The target is an archaeal protein annotated as a putative PIN family toxin component of a toxin-antitoxin system.

Target sequence: MNTETNPDVVLDTNVLVSAALSDGPPYEILSLAEERRIISVTSQPILAELRDVLTRDRLPFTDEQVTDLTAKVSTMSRVIDPDISLTVIDADPDDDKILETAVAGDVEYIVSGDAHLRDLTTHAGIEIYSPTQFLEEIPV

Starting minibinder sequence: RPSLADGFREGYRYFRSEVEEILENGGDPEEFLAEYDDDDDDDIYKQVRRDLQEIIDEVRREFRRQ

A model of the two together, with the target as the first chain:
């Protein structure tokens, strides 16, 4: 069934961060992306937000570790430039970067822990799942 | 050479270890969360707090079984 390509997926920043703070679905999804069983699609705005969160002094990551983690996410992903403006979606600004990346990347799925994004269920043919829903719905 | 997944687990291991130590000493691990309860309205830090609470609940359940 998954014969020629694995699905293109945008991982919301909150999924990437939770993968560092839990041993549950976000961590499992990150592992699938590292194994190339899904194709992570990301963008500089998402990577910048990830770096900003991981560098906060409340988290135990050194600057070297943050650089390594961010670089590894970038290297494993298809990094796109969403130089497009999405004004047709009534979403808050934090959601805009996720949707813009997903549309520009022509991805099949978005994975997000944010209820505002998940309440859309689909957008522009792109299906939006929580981490748990994604693991339940995607053939592996 | 450590995988990306191994690097991300550093945060998880850190917080589990802190919670275990607090419970072992008879303390309240939810006091640890006060460091993450600032005036910032950023939803991502609310998610961090929820993730940390789940670690506390997991370790607390394990502690009650010893």
């Amino acid at each position: 069934m998954n014969t020629e390509t694995n699905p293109d997926v945008v991982l919301d920043t909150n999924v990437l961060v939770s993968a560092a703070l839990s041993d549950g679905p976000p961590y499992e999804i990150l592992s699938l992306a590292e194994e190339r069983r899904i194709i992570s699609v990301t963008s500089q705005p998402i990577l910048a937000e990830l770096r900003d969160v991981l560098t906060r002094d409340r988290l135990p990551f050194t600057d070297e570790q943050v650089t390594d983690l961010t670089a590894k996410v970038s290297t494993m992903s298809r990094v796109i430039d969403p130089d497009i403006s999405l004004t047709v979606i009534d979403a808050d600004p934090d959601d805009d970067k996720i949707l813009e990346t997903a549309v520009a990347g022509d991805v099949e799925y978005i994975v997000s822990g944010d209820a505002h994004l998940r309440d859309l269920t689909t957008h522009a043919g792109i299906e939006i799942y929580s981490p748990t829903q994604f693991l339940e719905e995607i053939p592996v | 050479r450590p995988s990306l997944a191994d690097g991300f687990r550093e945060g998880y291991r850190y917080f589990r270890s802190e919670v275990e130590e607090i419970l072992e000493n008879g303390g309240d691990p939810e006091e640890f969360l006060a460091e993450y309860d600032d005036d910032d309205d950023d939803d991502i830090y609310k998610q961090v707090r929820r993730d940390l609470q789940e670690i506390i609940d997991e370790v607390r359940r394990e502690f009650r079984r010893q």

Every structure and every effect on binding described here comes from computation, not from experiment.

## Candidate 1: F15Y/I44V/D51P

As a result of F15Y/I44V/D51P, predicted affinity falls relative to the starting design, our first reference. There, binder F15 rests on target P60, I44 lies against target T13, N14, V17 and V53, and D51 hydrogen-bonds to target S18. The candidate cannot be placed reliably, so its contacts are unknown. Valine shortens a hydrophobic side chain and proline could disrupt the binder's third helix, but no single change can be blamed.

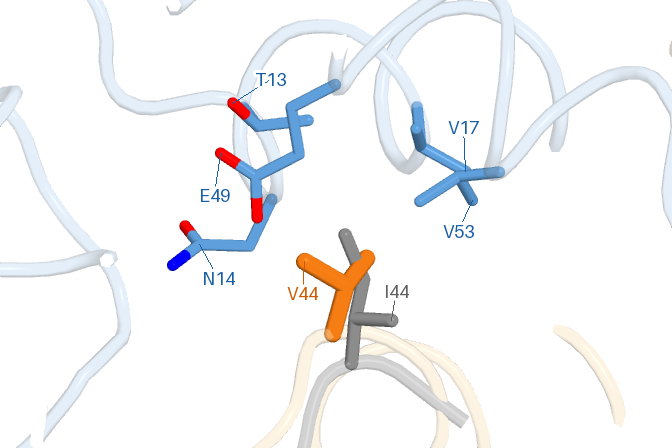
Binder I44V near target T13, N14, V17 and V53, with the old side chain gray, the new one orange and target residues blue. In every panel, a dashed line is a polar contact in that particular model; a bond that most other predictions lack is treated as absent in the text.

## Candidate 2: S3F/F15Y/I44L

The predicted effect of S3F/F15Y/I44L on binding is neutral. Binder position 3 only grazes the target with either side chain. Y15 keeps target P60, reaches L21 and hydrogen-bonds to the backbone of R58. Binder L44 keeps target V17 and V53 while trading T13 and N14 for R56. These conservative interface changes appear tolerated together, but the reference stays.

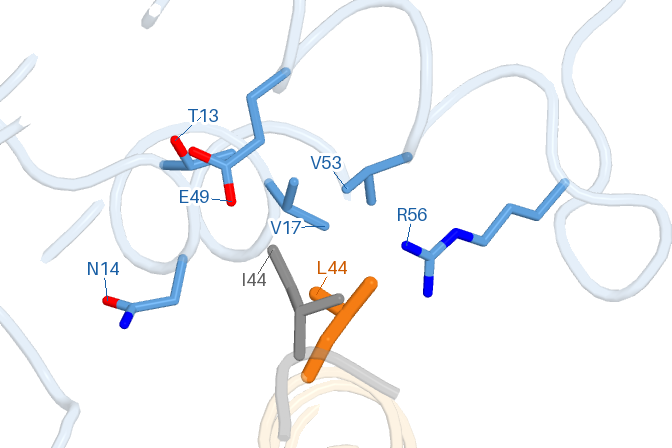
Binder I44L with target V17, V53 and R56 among its neighbors.

## Candidate 3: G11R

G11R, in the binder's first helix, weakens predicted binding. The glycine sits close to target A20, P60 and F61, and the arginine version has no dependable bound arrangement. A reasonable inference is that the helix approaches too closely here to leave room for a side chain. G11 is kept.

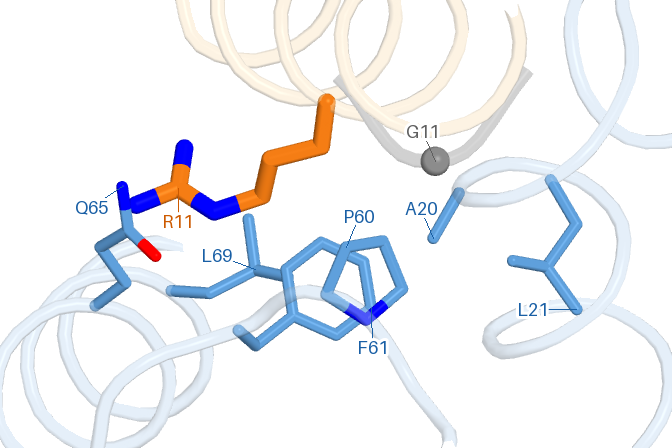
Binder G11R beside target A20, P60 and F61.

## Candidate 4: Y14F

Scoring Y14F suggests essentially unchanged binding. Both binder rings lie against target P60, so the hydroxyl seems dispensable, as expected when an aromatic face meets a proline ring. A backbone hydrogen bond also appears between binder E35 and target R58, without evident benefit. The reference keeps Y14.

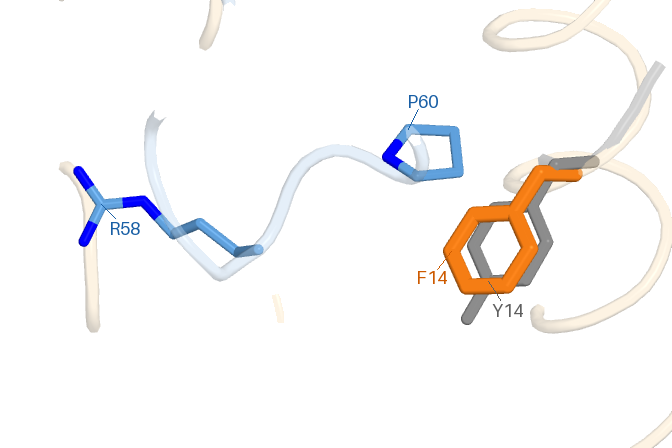
Binder Y14F near target R58 and P60.

## Candidate 5: Y36E

Our model suggests that Y36E hardly affects recognition of the target. Y36, in the binder's second helix, leans on target R58 and hydrogen-bonds to its backbone. Glutamate only brushes R58, forming no salt bridge despite the opposite charges. The tyrosine's contacts seem expendable in this design, though the change is not adopted.

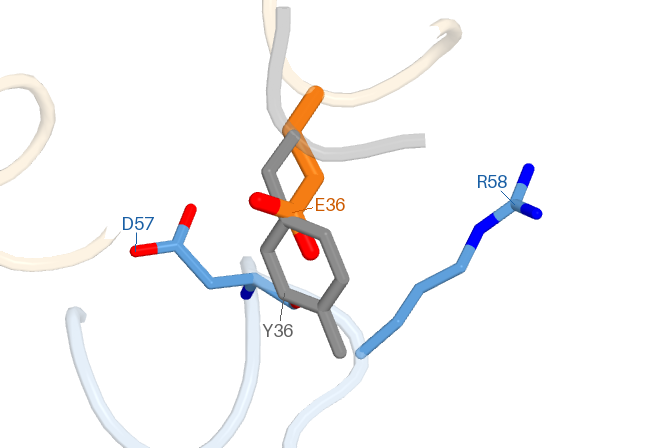
Binder Y36E near target D57 and R58, with the old binder overlaid on the new pose.

## Candidate 6: F8I/Y45W/V48Y

With F8I/Y45W/V48Y, affinity is predicted to drop. In the reference, binder F8 nestles among hydrophobic target residues including L16, L30, L69 and V73. In the binder's third helix, Y45 meets target V53 and R56, and V48 meets target L21. No trustworthy complex emerges for the candidate. Losing the loop's ring or crowding the helix face with larger side chains could each be responsible, and all three changes are dropped.

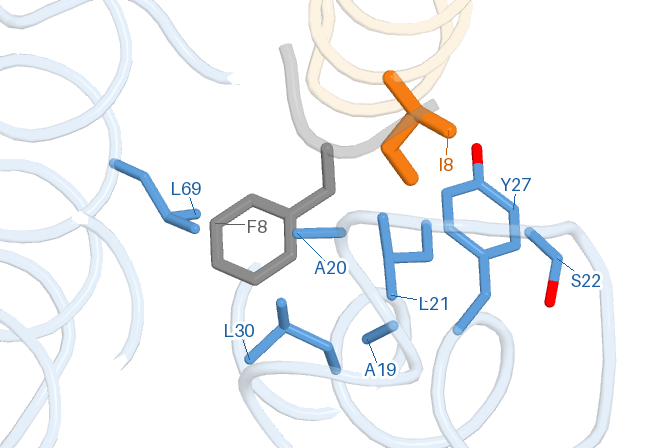
Binder F8I with target A19, A20, Y27, L30 and L69 nearby.

## Candidate 7: D51H

The effect of D51H on binding is predicted to be favorable. Histidine, in the binder's third helix, preserves the aspartate's hydrogen bond to target S18 and its contact with L21, while also lying against S18 and S22. A ring that can both hydrogen-bond and cover surface plausibly suits this mix of serines and leucine.

Elsewhere, binder G11 gains a backbone hydrogen bond with target A20, and binder D42 exchanges an unfavorable proximity to target D94 for a salt bridge with R56. That exchange also occurs in the neutral candidate 2, so it is unlikely to explain the gain alone. This candidate becomes the reference.

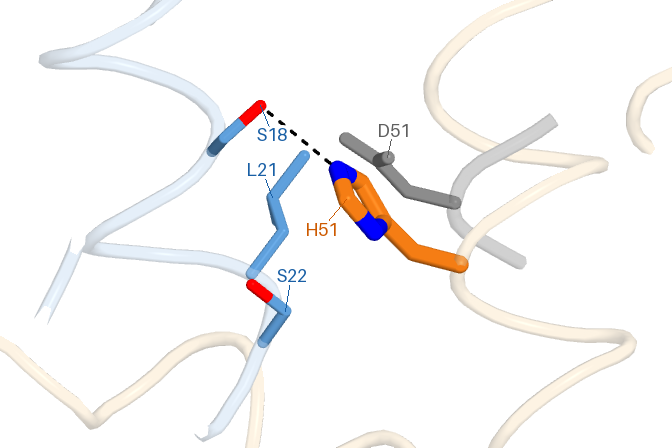
Binder D51H alongside target S18, L21 and S22.

## Candidate 8: D38R

A charge reversal in a binder loop, D38R, weakens modelled binding. The reference's D38 forms a salt bridge with target R58, whereas the candidate's placement is uncertain. Bringing a positive side chain up to that arginine probably turns attraction into repulsion. D38 stays.

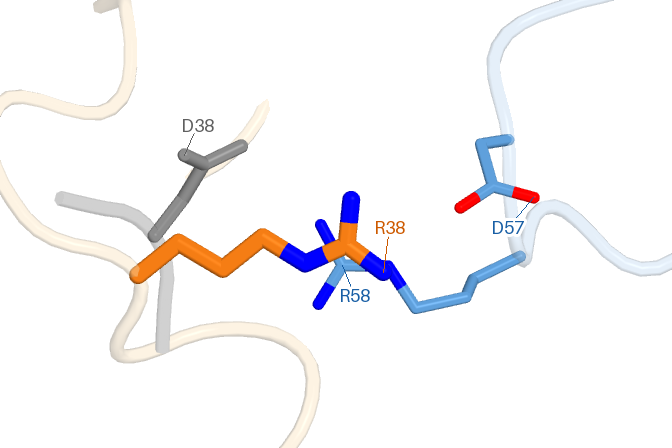
Binder D38R near target D57 and R58, with the variant overlaid on the earlier design's pose.

## Candidate 9: Q47M

Scoring Q47M points to about the same binding. Q47, in the binder's third helix, touches target V17 and hydrogen-bonds to S18 and the backbone of N14. Methionine gives up those bonds but lies along the same residues. Nonpolar contact apparently compensates for polar contact, and the reference is unchanged.

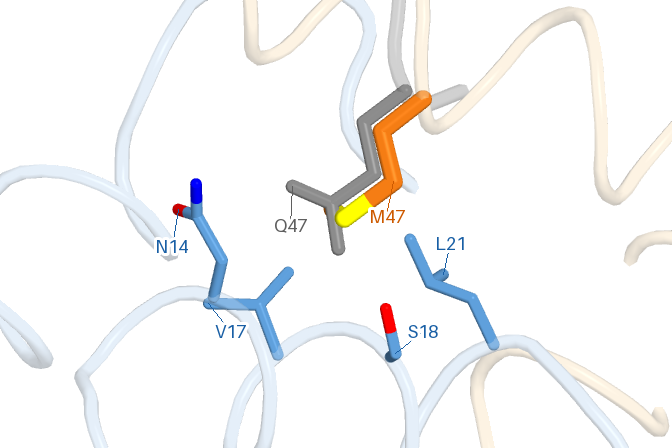
Binder Q47M facing target N14, V17 and S18.

## Candidate 10: F8L/R9N/Q47M

Our model suggests that F8L/R9N/Q47M greatly enhances recognition of the target. Binder F8 reaches target A19, A20, L30, L69 and V73, while L8 settles instead against Y27 and L30. Binder N9 gives up the arginine's salt bridge with target D23, but keeps Y27, touches A20 and hydrogen-bonds to the backbone of S22. Binder Y12 now hydrogen-bonds to target D23, and M47 rests on target V17 and S18.

Since Q47M alone is neutral, the loop changes are the likelier source, perhaps by seating this segment more comfortably, though their contributions cannot be separated. All three enter the new reference.

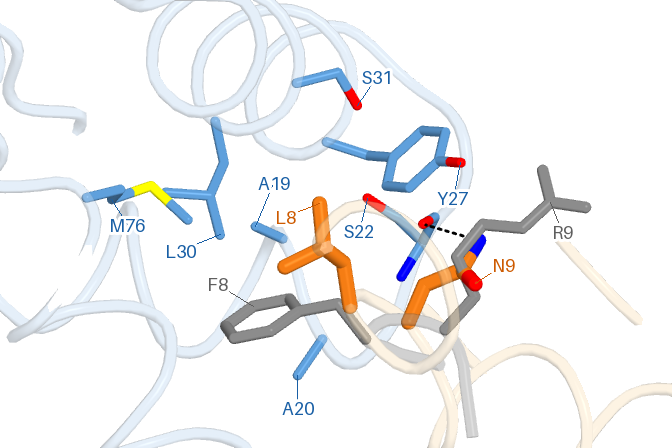
Binder F8L/R9N near target A20, S22, Y27 and L30.

## Candidate 11: G11S/Y36F/R50A

As a result of G11S/Y36F/R50A, much of the predicted affinity is lost. In the reference, binder G11 shares a backbone hydrogen bond with target A20, Y36 bonds to the backbone of target R58, and R50 scarcely reaches target S18. The candidate yields no credible complex and is discarded. Because Y36 was replaceable earlier and R50 is peripheral, suspicion falls on G11S. That fits the G11R result, but serine is not tested alone.

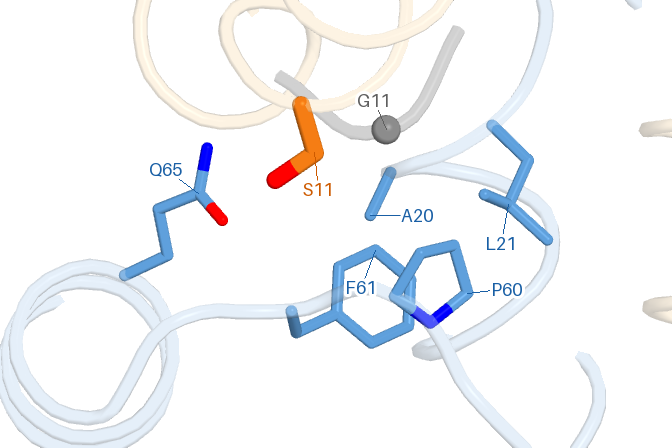
Binder G11S near target A20, L21, P60 and F61.

## Candidate 12: E10P

The computed effect of E10P on binding is favorable. Binder E10 contacts target Q65, and proline keeps that contact while adding F61. Binder L8 also gains contact with target E34. Position 10 begins the first helix, where proline is well tolerated, so its ring may steady the backbone while offering nonpolar surface to the target's phenylalanine. The reference now includes P10.

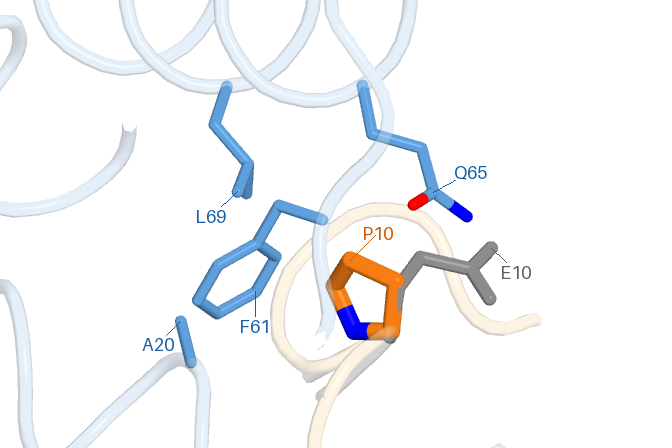
Binder E10P next to target F61 and Q65.

## Candidate 13: L8I/D37F/R50W

L8I/D37F/R50W in the binder sharply weakens predicted binding. Binder I8 retains target Y27, L30 and S31 but loses E34. F37 presses against target R58, which the aspartate only skimmed, and W50 finds no lasting partner. Around target R58, the hydrogen bonds from binder E35 and Y36 and the salt bridge from D38 disappear, although binder D41 forms a new bridge. This rearrangement may be costly, as may isoleucine's branching near the backbone, but neither is isolated. None of the changes is kept.

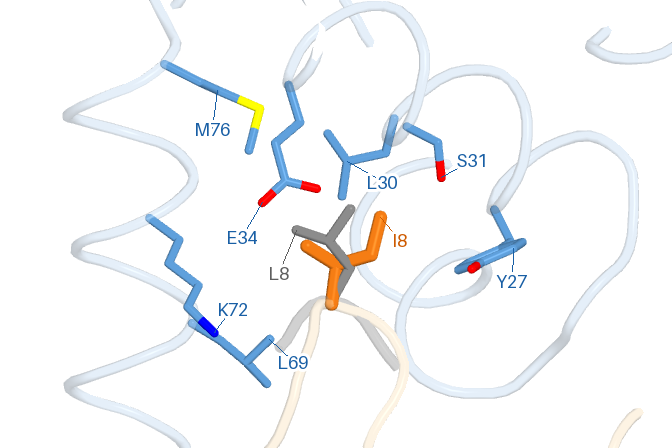
Binder L8I near target Y27, L30, S31 and E34.

## Candidate 14: L8F/I55R/E58L

Scoring L8F/I55R/E58L suggests much poorer binding. The restored binder F8 again reaches target A19, A20, L69 and V73, leaving S31 and E34. In the binder's third helix, R55 only grazes target D23, much as I55 grazed L21. Binder L58 removes a like-charge pairing with target D23 but makes no steady contact itself, and binder Y45 loses its hydrogen bond to the backbone of target D57.

The contacts do not readily explain so large a loss. The result is consistent with leucine suiting position 8 better, but does not prove it. The reference stands.

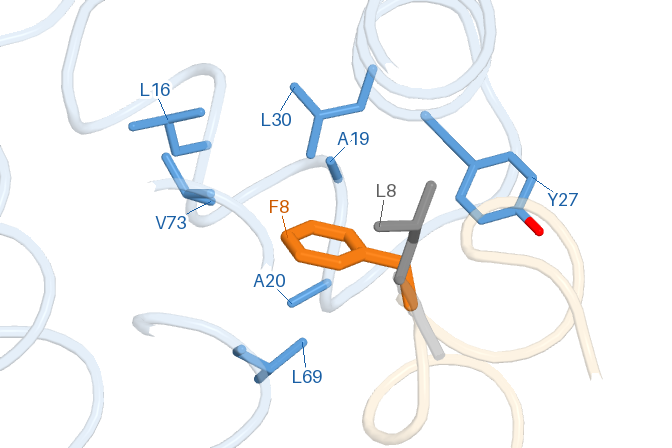
Binder L8F among target A19, A20, Y27, L30, L69 and V73.

## Candidate 15: D38Q

Our model suggests that D38Q leaves recognition of the target about the same. Binder Q38 loses the salt bridge and most of the contact with target R58. Read alongside D38R, this implies that avoiding a positive charge here matters more than keeping the bridge. The reference retains D38.

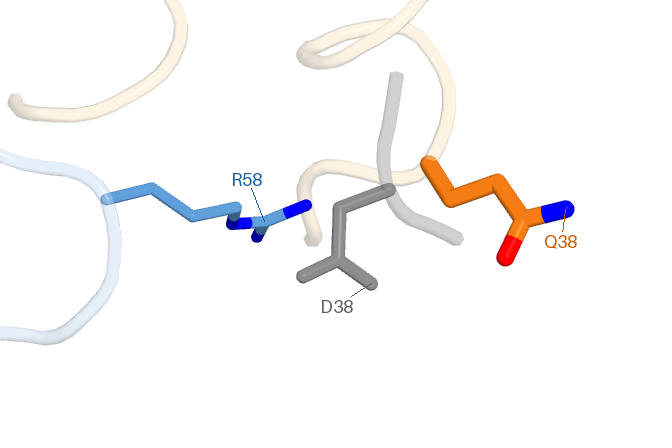
Binder D38Q beside target R58.

## Candidate 16: S3P

With S3P, predicted affinity is neither gained nor lost. Neither side chain, near the binder's N-terminus, makes sustained contact with the target, which probably explains the indifference. A new hydrogen bond between binder D6 and target Q65 brings no evident advantage, and S3 stays.

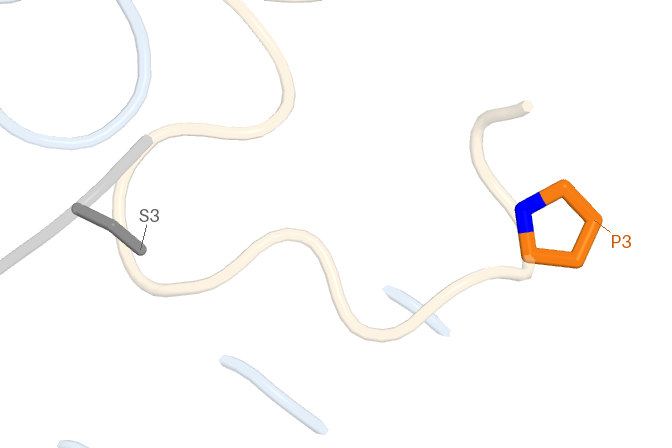
Binder S3P, with the old binder overlaid on the new pose and no target residue close enough to draw.

## Candidate 17: I44S

The predicted effect of I44S on binding is strongly detrimental. Binder I44 sits against target V53 and L59, and serine trades these contacts for a hydrogen bond to target R56. Binder Y36 and Y45 also lose their hydrogen bonds to the target backbone. A small polar group likely leaves this hydrophobic patch uncovered and loosens its surroundings. That reading fits the tolerance of leucine in candidate 2 and the loss seen when the smaller valine is among the changes in candidate 1. I44 is kept.

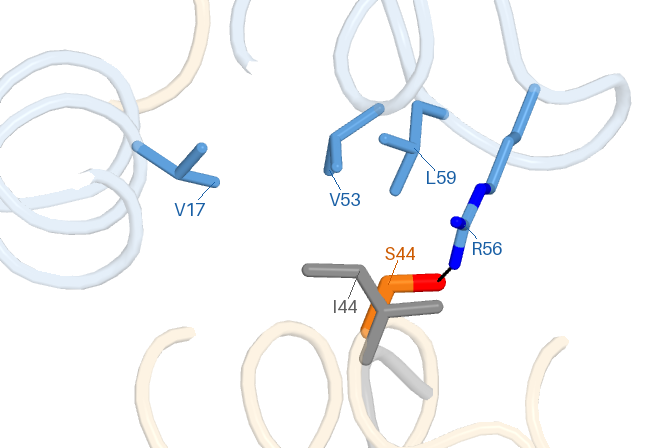
Binder I44S near target V53, R56 and L59.

## Candidate 18: Y12W

An aromatic exchange in the binder's first helix, Y12W, leaves predicted binding much as it is. Tryptophan keeps the backbone hydrogen bond with target A20 and still covers L21, S22 and D23, losing the tyrosine's hydrogen bond to D23. Backbone position and ring contact seem to matter more than the hydroxyl. Y12 remains.

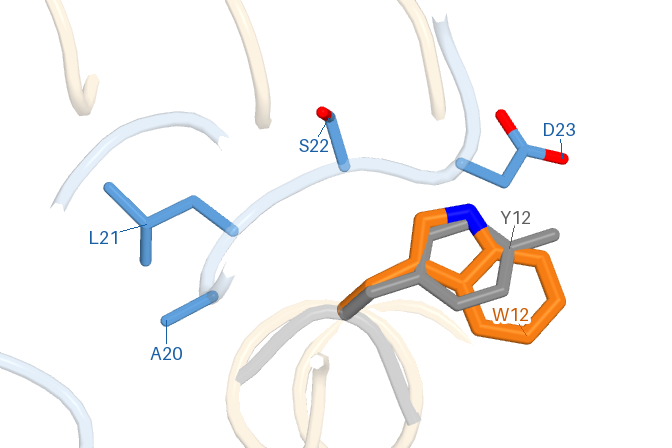
Binder Y12W against target A20, L21, S22 and D23.

## What the target wants from a binder

The best design is candidate 12, which carries F8L/R9N/E10P/Q47M/D51H. Its modelled interface is confident, and it is predicted to bind far better than the starting design.

Final sequence: RPSLADGLNPGYRYFRSEVEEILENGGDPEEFLAEYDDDDDDDIYKMVRRHLQEIIDEVRREFRRQ

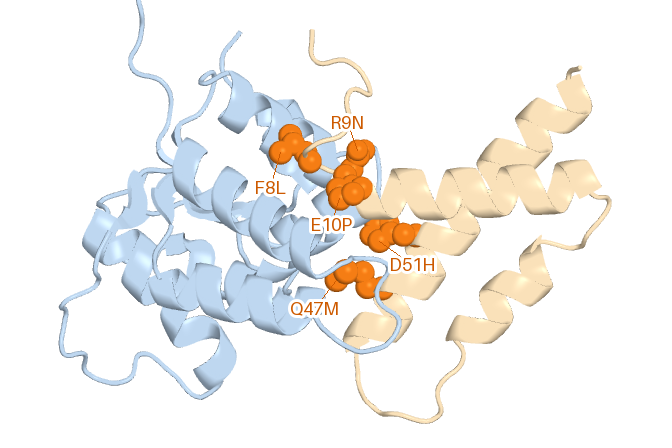
The final complex, with the target pale blue, the binder pale orange and the side chains that differ from the start as orange spheres.

The predictions favor a close fit by binder positions 8 to 12. Leucine at 8 meets target Y27 and L30, and asparagine at 9 reaches the backbone of target S22, a pair supported only jointly. Proline at 10 lies against target F61. Glycine at 11 and a tyrosine or tryptophan at 12 bring the binder's backbone up to target A20. Just beyond, aromatic rings at binder 14 and 15 cover target P60.

On the binder's third helix, the predictions favor a sizeable aliphatic side chain at 44 for target V53 and L59, and histidine at 51 for target S18, L21 and S22. Binder Y45 and V48 also contact target L59, though neither is tested alone. Position 47 accepts glutamine or methionine, and position 38 can be acidic or neutral beside target R58.

They disfavor replacing binder G11, putting a small polar residue at 44, or placing a positive charge at 38. Several individual hydrogen bonds and salt bridges can be lost at little computed cost, so close fit and hydrophobic coverage appear to matter more than any one side-chain polar contact.